# Side-chain swaps in a nanobody modelled against a peptidyl-prolyl cis-trans isomerase

A lone tryptophan, set in a helix and joined by tyrosine and phenylalanine rings from nearby strands, marked an aromatic pocket in the target, a peptidyl-prolyl cis-trans isomerase. Loops carrying arginines, glycines and isoleucines made up much of the surrounding site.

Target sequence: MSNELQVVDIQPGNGKEVVKGALITTQYNGFLEDGTKFDSSYDRGRPFQCVIGTGRVIKGWDQGLMGMKVGGKRKLFVPAHLAYGDRQIGAHIKPNSNLIFEIELLEVLTRDD

Starting nanobody (VHH): QVQLVESGGGLVQAGGSLRLSCAASGFNFDNYIFNWFRRAPGKEREFVAAIDWNGGTTFYTDSVQGRFTISRDHAKNTVSLQMNSLRPEDTAVYYCAALNLLSSLDYAYWGQGTRVTVSA

In silico complex, binder last:
């Protein structure tokens, strides 16, 4: 797998665009390279909300979701150095794991509205 | 306020068993991944075991695989570590830690630790 972030738009959005510092609301599935699902906002039963572009989430999200528009669906391949590096995180994410995310963008809120 | 409180440590002979407990309060227990870490005298803190948010998947460091079992109880908001076949090298302070994946780059909450001493 590549050592670089890969971004694939599955479905373009037509709504408000993600910019640095926005509060975004997403649905996502997270997978290991072997297909194991390690997390899902759908399985937790609620959307995931975060401030984007400011280091509050893994670097692959901060970089990979920039420019995405509401209504869009995006697939990210996140190499380990843009995720959790050589740390063991929870039961699934072993040191040097590359992560795959399927992300649907539901809402973007900015200071300028 | 958020609290993680470990208990169940103590002195035990090699080959014996202990069950550690981590009681959680002040946050939505069901949304967190939990780990046990340990720190032996003079060493850095090391990963021991992890359990995902719904209890469906667990993971253990090699040295404890088959001897330790992590579990969680959503009704009681507790995480437990059953430690069997204890060895002197398991002597450490054991810490419970919680992480809300993606929204935190590090473990968000830590307990104060419970001491386990395994005598020969």
């Amino acid at each position: 797998m590549s050592n670089e972030l890969q971004v694939v738009d599955i479905q373009p959005g037509n709504g408000k665009e993600v910019v640095k510092g926005a509060l975004i609301t997403t649905q996502y599935n997270g997978f290991l390279e072997d297909g194991t699902k390690f997390d899902s906002s759908y399985d937790r039963g609620r959307p995931f909300q975060c401030v984007i572009g400011t280091g509050r989430v893994i670097k692959g999200w901060d970089q990979g979701l920039m420019g995405m528009k509401v209504g869009g669906k995006r697939k990210l391949f996140v190499p380990a150095h843009l995720a959790y590096g050589d740390r063991q995180i929870g039961a699934h994410i072993k040191p040097n794991s590359n992560l795959i995310f399927e992300i649907e963008l539901l809402e973007v809120l900015t200071r300028d509205d | 306020q958020v609290q993680l409180v470990e208990s169940g440590g103590g002195l035990v002979q090699a080959g014996g068993s202990l069950r550690l407990s981590c009681a959680a309060s002040g946050f939505n227990f069901d949304n967190y991944i939990f780990n046990w870490f340990r720190r032996a005298p003079g060493k850095e803190r090391e990963f021991v075991a992890a359990i995902d948010w719904n209890g469906g998947t667990t993971f253990y460091t090699d040295s404890v695989q088959g001897r330790f079992t992590i579990s969680r109880d959503h009704a009681k908001n507790t995480v437990s570590l059953q430690m069997n076949s204890l060895r002197p090298e398991d002597t450490a302070v054991y810490y419970c830690a919680a992480l809300n994946l993606l929204s935190s780059l590090d473990y968000a909450y830590w307990g104060q630790g419970t001491r386990v001493t395994v005598s020969a």

All structures and outcomes here were computed, and none was checked by experiment. Each mutant was compared with the template, the best design up to that point. Residues are numbered sequentially along each chain, without an antibody numbering scheme.

## L102->Y

In the starting nanobody, L102 of CDR3 lay among target Y28, F48, I58, W61 and F101, and its backbone hydrogen-bonded to target Y84. Swapping it for tyrosine brought a large predicted loss. The mutant could not be placed reliably, probably because a long, rigid ring with a polar tip did not fit the space that leucine occupied.

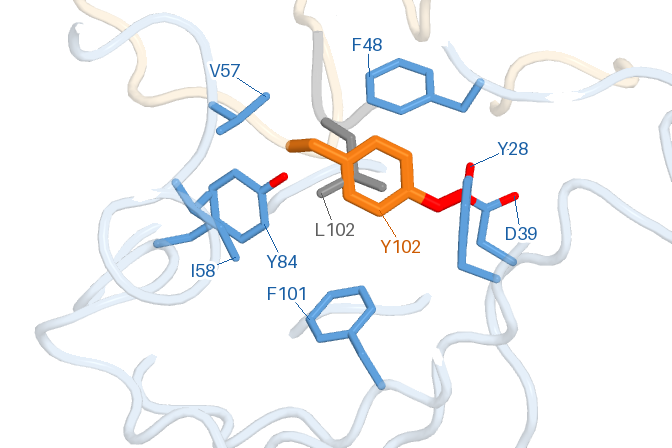
L102->Y, with the old side chain in gray, the new one in orange, and target residues including Y28, F48 and F101 in blue. Only one of the repeated predictions is pictured each time, with dashes for its possible hydrogen bonds; only those that persist from model to model count as bonds in the text.

## F59->W

F59 in CDR2 rested against Q88, A91 and K94 of a target loop. The calculation disfavored tryptophan here. No dependable binding mode emerged, which suggested that the loop did not readily accommodate the larger indole.

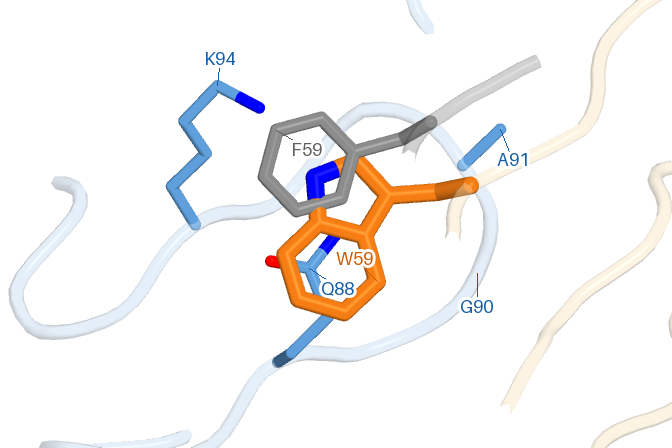
F59->W beside target Q88, G90, A91 and K94.

## L102->F + S103->D + D106->T

Three CDR3 residues changed together: L102 in the pocket, S103 against target F48, and D106, which grazed target R87. The combination was strongly disfavored by the calculation, and its position on the target was uncertain. Phenylalanine may have crowded the pocket as tyrosine seemed to, but its effect could not be separated from the others.

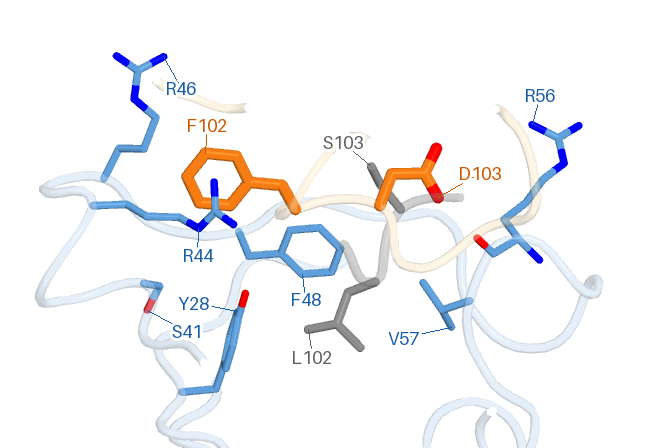
L102->F + S103->D, overlaid on the template's pose, near target Y28, R46, F48 and R56.

## I33->V + T57->S + S103->N

I33 in CDR1 only brushed target G90, T57 in CDR2 lay against target A91 and H92 and hydrogen-bonded to the histidine, and S103 touched target F48. Together these swaps gave a predicted gain, and the mutant became the template.

V33 now sat against G90, while S57 kept the bond to H92. N103 left F48 for light contact with target R56, V57, I58 and Y84, and nanobody D52 gained a hydrogen bond to the backbone of target A91. The two smaller side chains may have let the target loop settle closer, although no single swap could be credited.

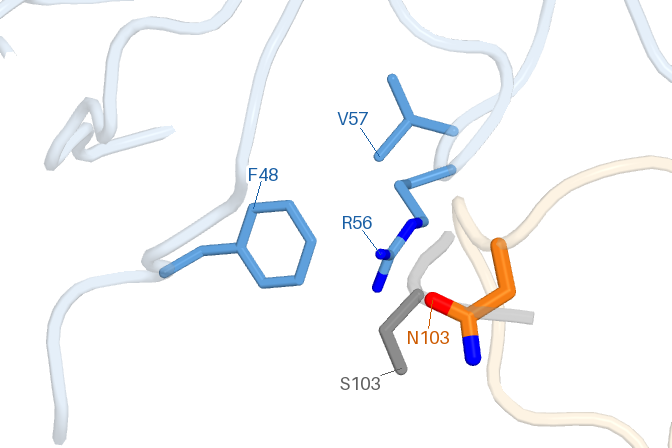
S103->N with target F48, R56 and V57.

## A108->E

A108, late in CDR3, had no lasting contact with the target. Glutamate left the prediction essentially unchanged and was not retained. It found no partner in this model either. Elsewhere, nanobody N103 met target F48 and the L105 backbone bonded to target R87, while nanobody N35 and L102 lost hydrogen bonds to the target backbone. These shifts may have offset one another.

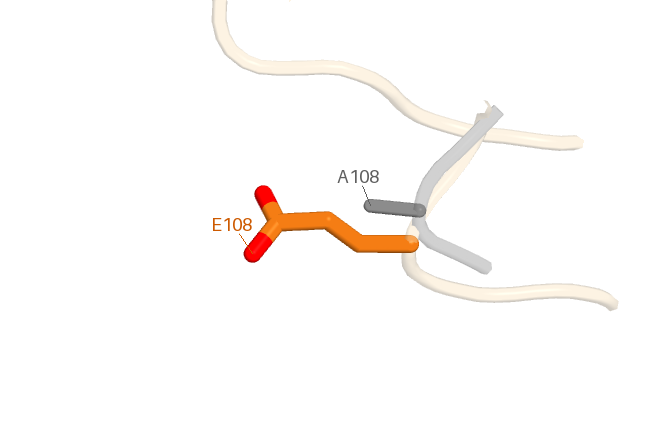
A108->E, with no target residue near enough to be drawn.

## L105->V

In the template, L105 of CDR3 leaned on target Y84. Valine was neither favored nor disfavored, so leucine stayed. The V105 backbone bonded to target R87 and nanobody L101 took up contact with Y84, but nanobody N35 lost its bond to target G90, and S104 its bonds to target G55 and R56. The interface seemed to have traded contacts without net benefit.

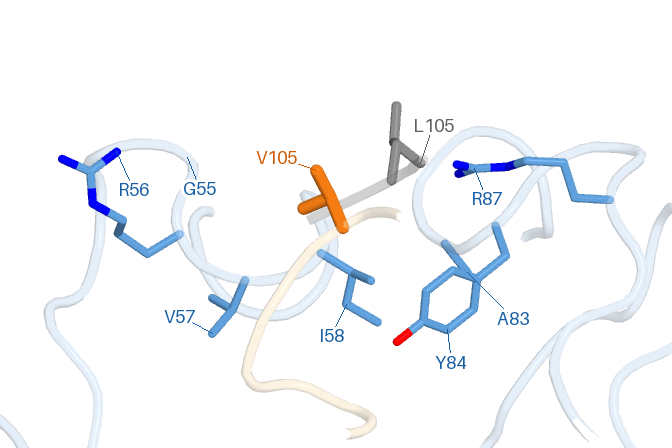
L105->V among target R56, I58, Y84 and R87.

## L102->D

Nanobody L102 was now surrounded by target Y28, F48, W61 and F101 and shared a main-chain hydrogen bond with target I58. Aspartate produced a large predicted loss and left no credible arrangement of the complex. A carboxylate buried among these rings would give up its water for little compensation, which was the likely cause.

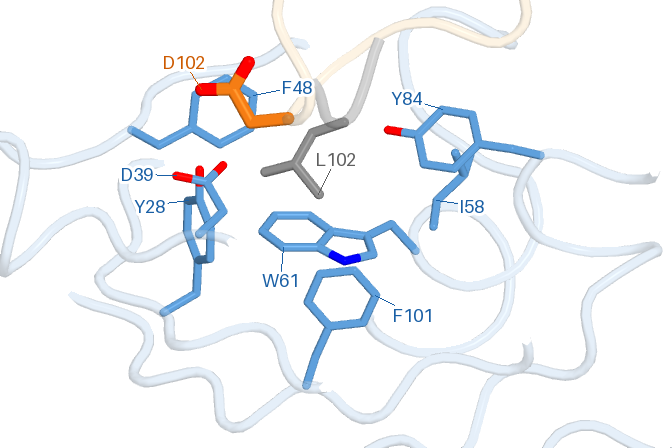
L102->D amid target Y28, D39, F48, W61 and F101.

## D52->E + S57->R + L102->I

D52 and S57 of CDR2 both hydrogen-bonded to target H92, with D52 also reaching the backbone of target A91, while L102 filled the pocket. The calculation heavily disfavored replacing all three. The mutant's contacts could not be assigned. Longer side chains might have disrupted the short polar links around H92, but this mutant alone could not locate the cause.

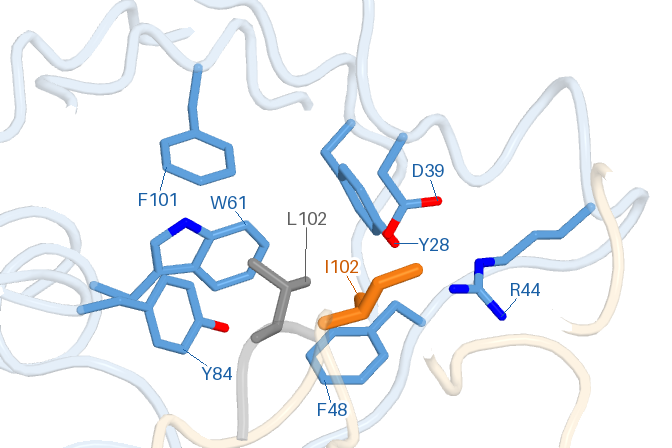
L102->I, superimposed on the template's pose, with target Y28, F48, W61 and F101.

## D106->E

D106 of CDR3 made no persistent contact with the target. Lengthening it to glutamate made no appreciable difference to the prediction, and the template stood. E106 also lacked a partner, consistent with an exposed position where an extra methylene mattered little.

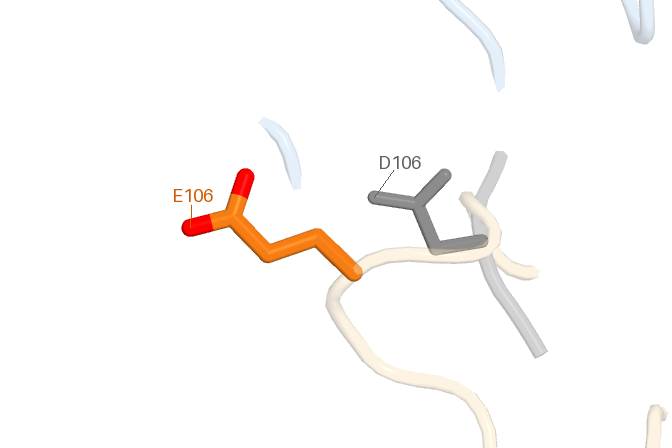
D106->E, with the template laid onto the mutant's pose and no target residue within drawing range.

## L99->R

L99, near the beginning of CDR3, made glancing contact with target I89. A large predicted loss followed the swap to arginine, and the model did not settle on a binding mode. Although leucine's contact was light, its hydrophobic surroundings were probably ill suited to a long, charged side chain.

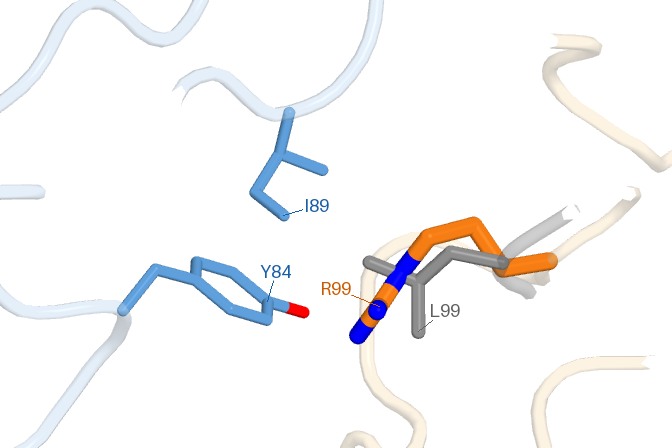
L99->R next to target Y84 and I89.

## L102->I

This time the nanobody's pocket leucine, in contact with target Y28, F48, W61 and F101, was changed to isoleucine alone. The result was about level with the template, which kept leucine.

I102 preserved these aromatic contacts and the main-chain bond to target I58. Both it and nanobody S104 reached target V57, while D52 lost its bond to target A91. The pocket apparently accepted either aliphatic isomer, pointing to the CDR2 swaps as the likelier source of the loss with D52->E + S57->R + L102->I.

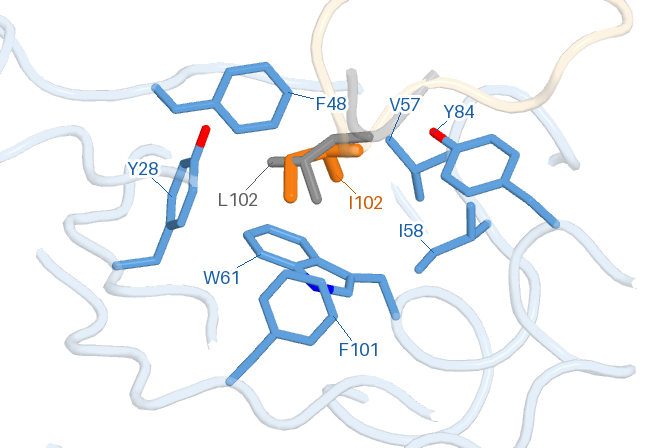
L102->I among target Y28, F48, V57, W61 and F101.

## D52->Y

Nanobody D52 linked CDR2 to the target through hydrogen bonds to H92 and the A91 backbone. Tyrosine was sharply disfavored by the calculation, with no trustworthy placement of the nanobody. A bulky ring presumably could not reproduce the bonds of a compact carboxylate so close to the target loop.

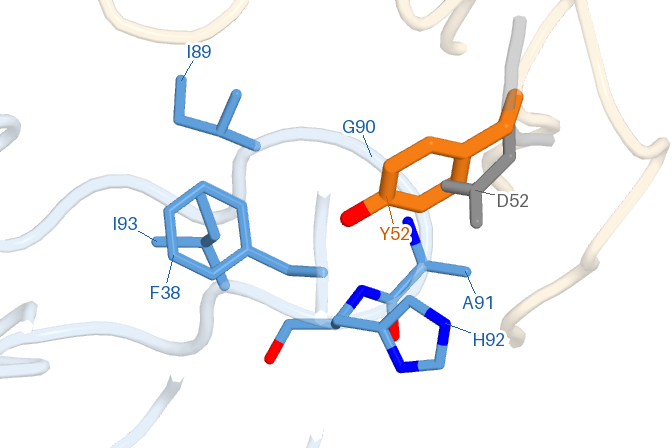
D52->Y, laid onto the template's pose, beside target G90, A91, H92 and I93.

## L101->G + L102->F + Y107->R

Within CDR3, L101 touched target D39, L102 occupied the pocket, and Y107 had no stable partner. The triple swap led to a large predicted loss and an unresolved binding mode. Glycine removed a side chain and may have loosened the loop, while phenylalanine again put a ring at position 102, but the individual effects remained unknown.

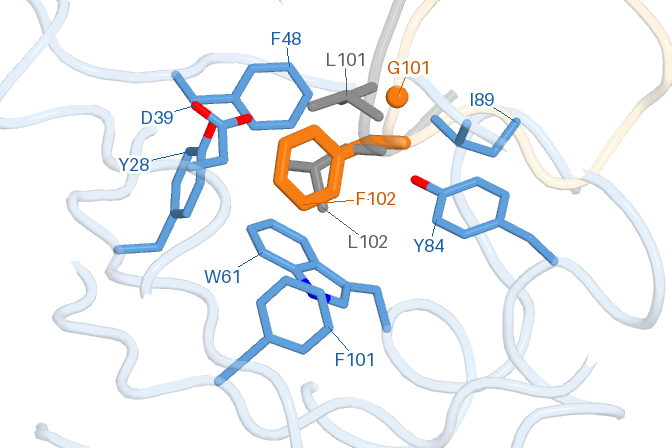
L101->G + L102->F with target Y28, D39, F48, W61 and Y84.

## Y107->L

Y107 of CDR3, which did not steadily engage the target, was next swapped for leucine alone. The predicted gain was large, and this mutant became the template.

L107 lay against target R56. Nanobody S104 also gained contact with target R56 and V57, though it lost a hydrogen bond to the G55 backbone. Arginine has a nonpolar stretch below its charged tip, and leucine may have fitted against it more readily than tyrosine did.

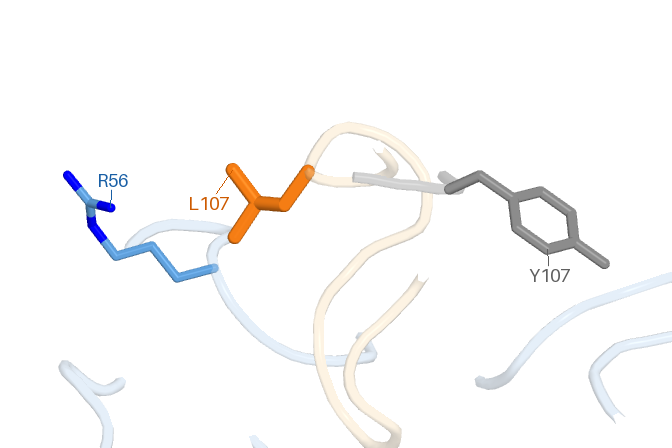
Y107->L beside target R56, with the preceding template laid onto the mutant's pose.

## Y32->A + L102->G + L107->Y

Y32 in CDR1 had no consistent target contact, whereas L102 filled the pocket and L107 rested on target R56. This mutant was greatly disfavored by the calculation and could not be positioned with confidence. Emptying the pocket and reversing the favored swap at 107 were both plausible causes, and the part played by A32 was unclear.

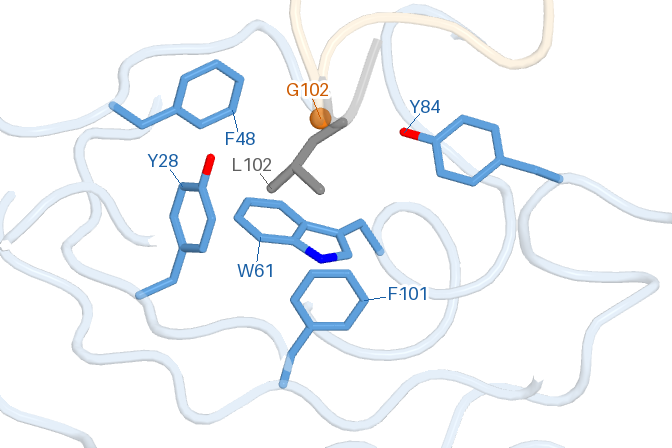
L102->G surrounded by target Y28, F48, W61, Y84 and F101.

## N103->S

N103 of CDR3 hydrogen-bonded to target Y84 through its backbone. Restoring the starting serine gave a predicted loss. That bond survived, but neighboring S104 lost contact with target V57. Asparagine may therefore have helped indirectly, by shaping the loop in this template.

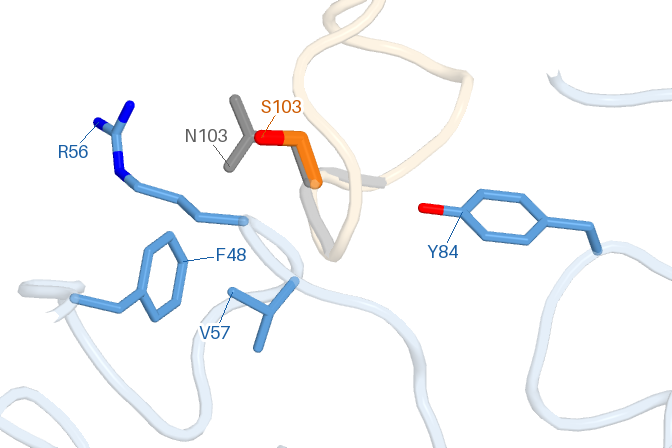
N103->S near target F48, R56, V57 and Y84.

## A108->E in the L107 template

Nanobody A108 still lacked a target partner when glutamate was tried again, now beside L107. The calculation favored the swap, and it was carried into the template.

E108 formed a salt bridge with target R87, and framework F37 of the nanobody came against the same arginine. Because this swap had been neutral beside Y107, its value seemed to depend on its neighbor, with leucine perhaps letting the loop bring the two charges together.

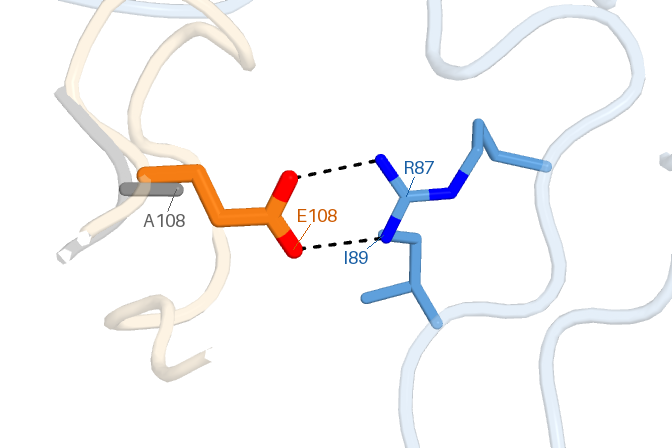
A108->E with target R87 and I89.

## W53->E + F59->Q + L99->S

In CDR2, W53 lay on target R44 and F59 on target Q88, A91 and K94, while L99 of CDR3 now touched both target Y84 and I89. Making all three polar caused a large predicted loss.

E53 formed a salt bridge with R44 but also approached the like charge of target D39. Q59 retained only A91, and S99 only I89. Nanobody N31 lost its hydrogen bonds to target R44 and R46, and N35 its bond to target G90. The new ion pair apparently could not offset the combined repulsion and lost contacts.

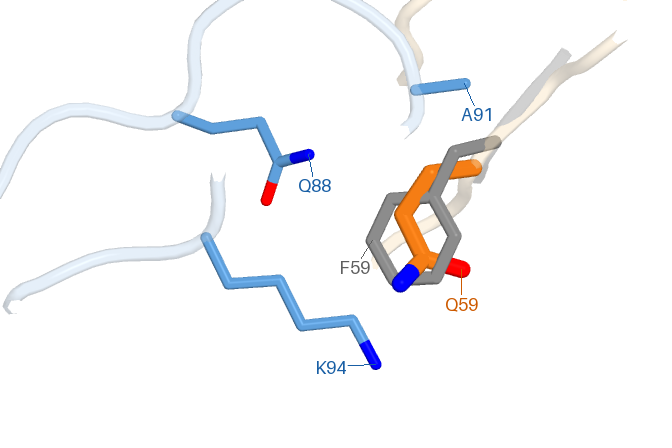
F59->Q beside target Q88, A91 and K94.

## L99->V

Nanobody L99, spanning target Y84 and I89, was shortened to valine. The mutant was disfavored by the calculation, and leucine was kept. V99 still touched I89 but no longer met Y84, suggesting that this position needed reach as well as hydrophobicity.

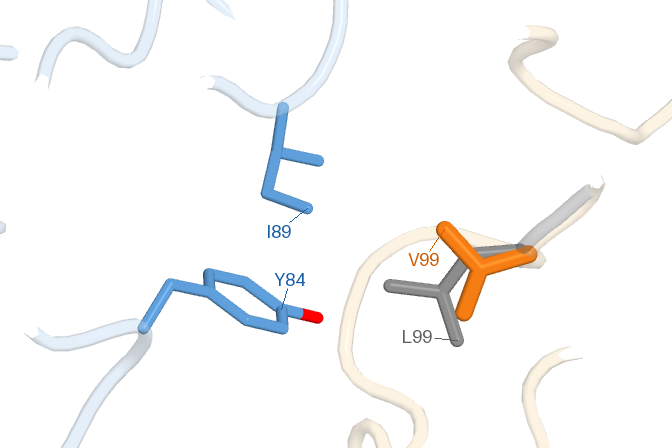
L99->V next to target Y84 and I89.

## I33->V + T57->S + S103->N + Y107->L + A108->E

The best design of the series carried these five swaps. Its interface was modelled with confidence and represented a large predicted gain over the start.

Final sequence: QVQLVESGGGLVQAGGSLRLSCAASGFNFDNYVFNWFRRAPGKEREFVAAIDWNGGSTFYTDSVQGRFTISRDHAKNTVSLQMNSLRPEDTAVYYCAALNLLNSLDLEYWGQGTRVTVSA

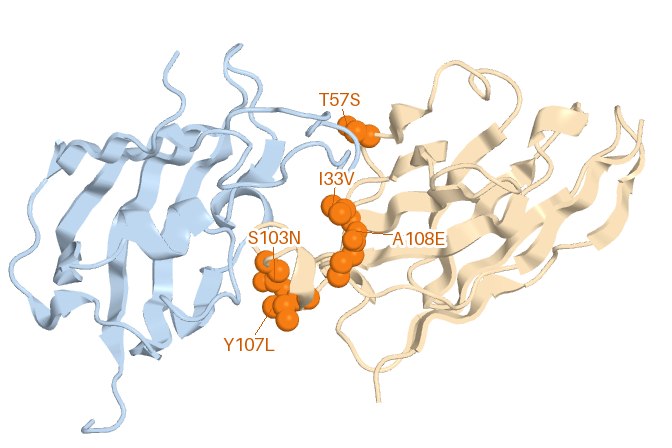
The whole final complex, with the target in pale blue, the nanobody in pale orange, and side chains that differ from the start as orange spheres.

The predictions favored a binder that filled the target's Y28, F48, W61 and F101 pocket with leucine or isoleucine at position 102. Other CDR3 leucines covered the surroundings: L99 spanned target Y84 and I89, L101 met target F38, D39 and Y84, and L107 lay on target R56. Asparagine was preferred to serine at 103, and glutamate at 108 paired with target R87 once L107 was present. Positions 105 and 106 tolerated conservative swaps.

Along the target loop from Q88 to K94, the favored nanobody offered compact side chains, with V33 for packing and N35, D52 and S57 for hydrogen bonds, alongside a phenylalanine at 59. It also retained W53 against target R44. The calculation argued against tyrosine or aspartate at 102, tyrosine at 52 or 107, tryptophan at 59, and arginine or valine at 99. Phenylalanine or glycine at 102, and polar replacements at 53 and 59, also appeared best avoided, although they were tried only in combination with other swaps.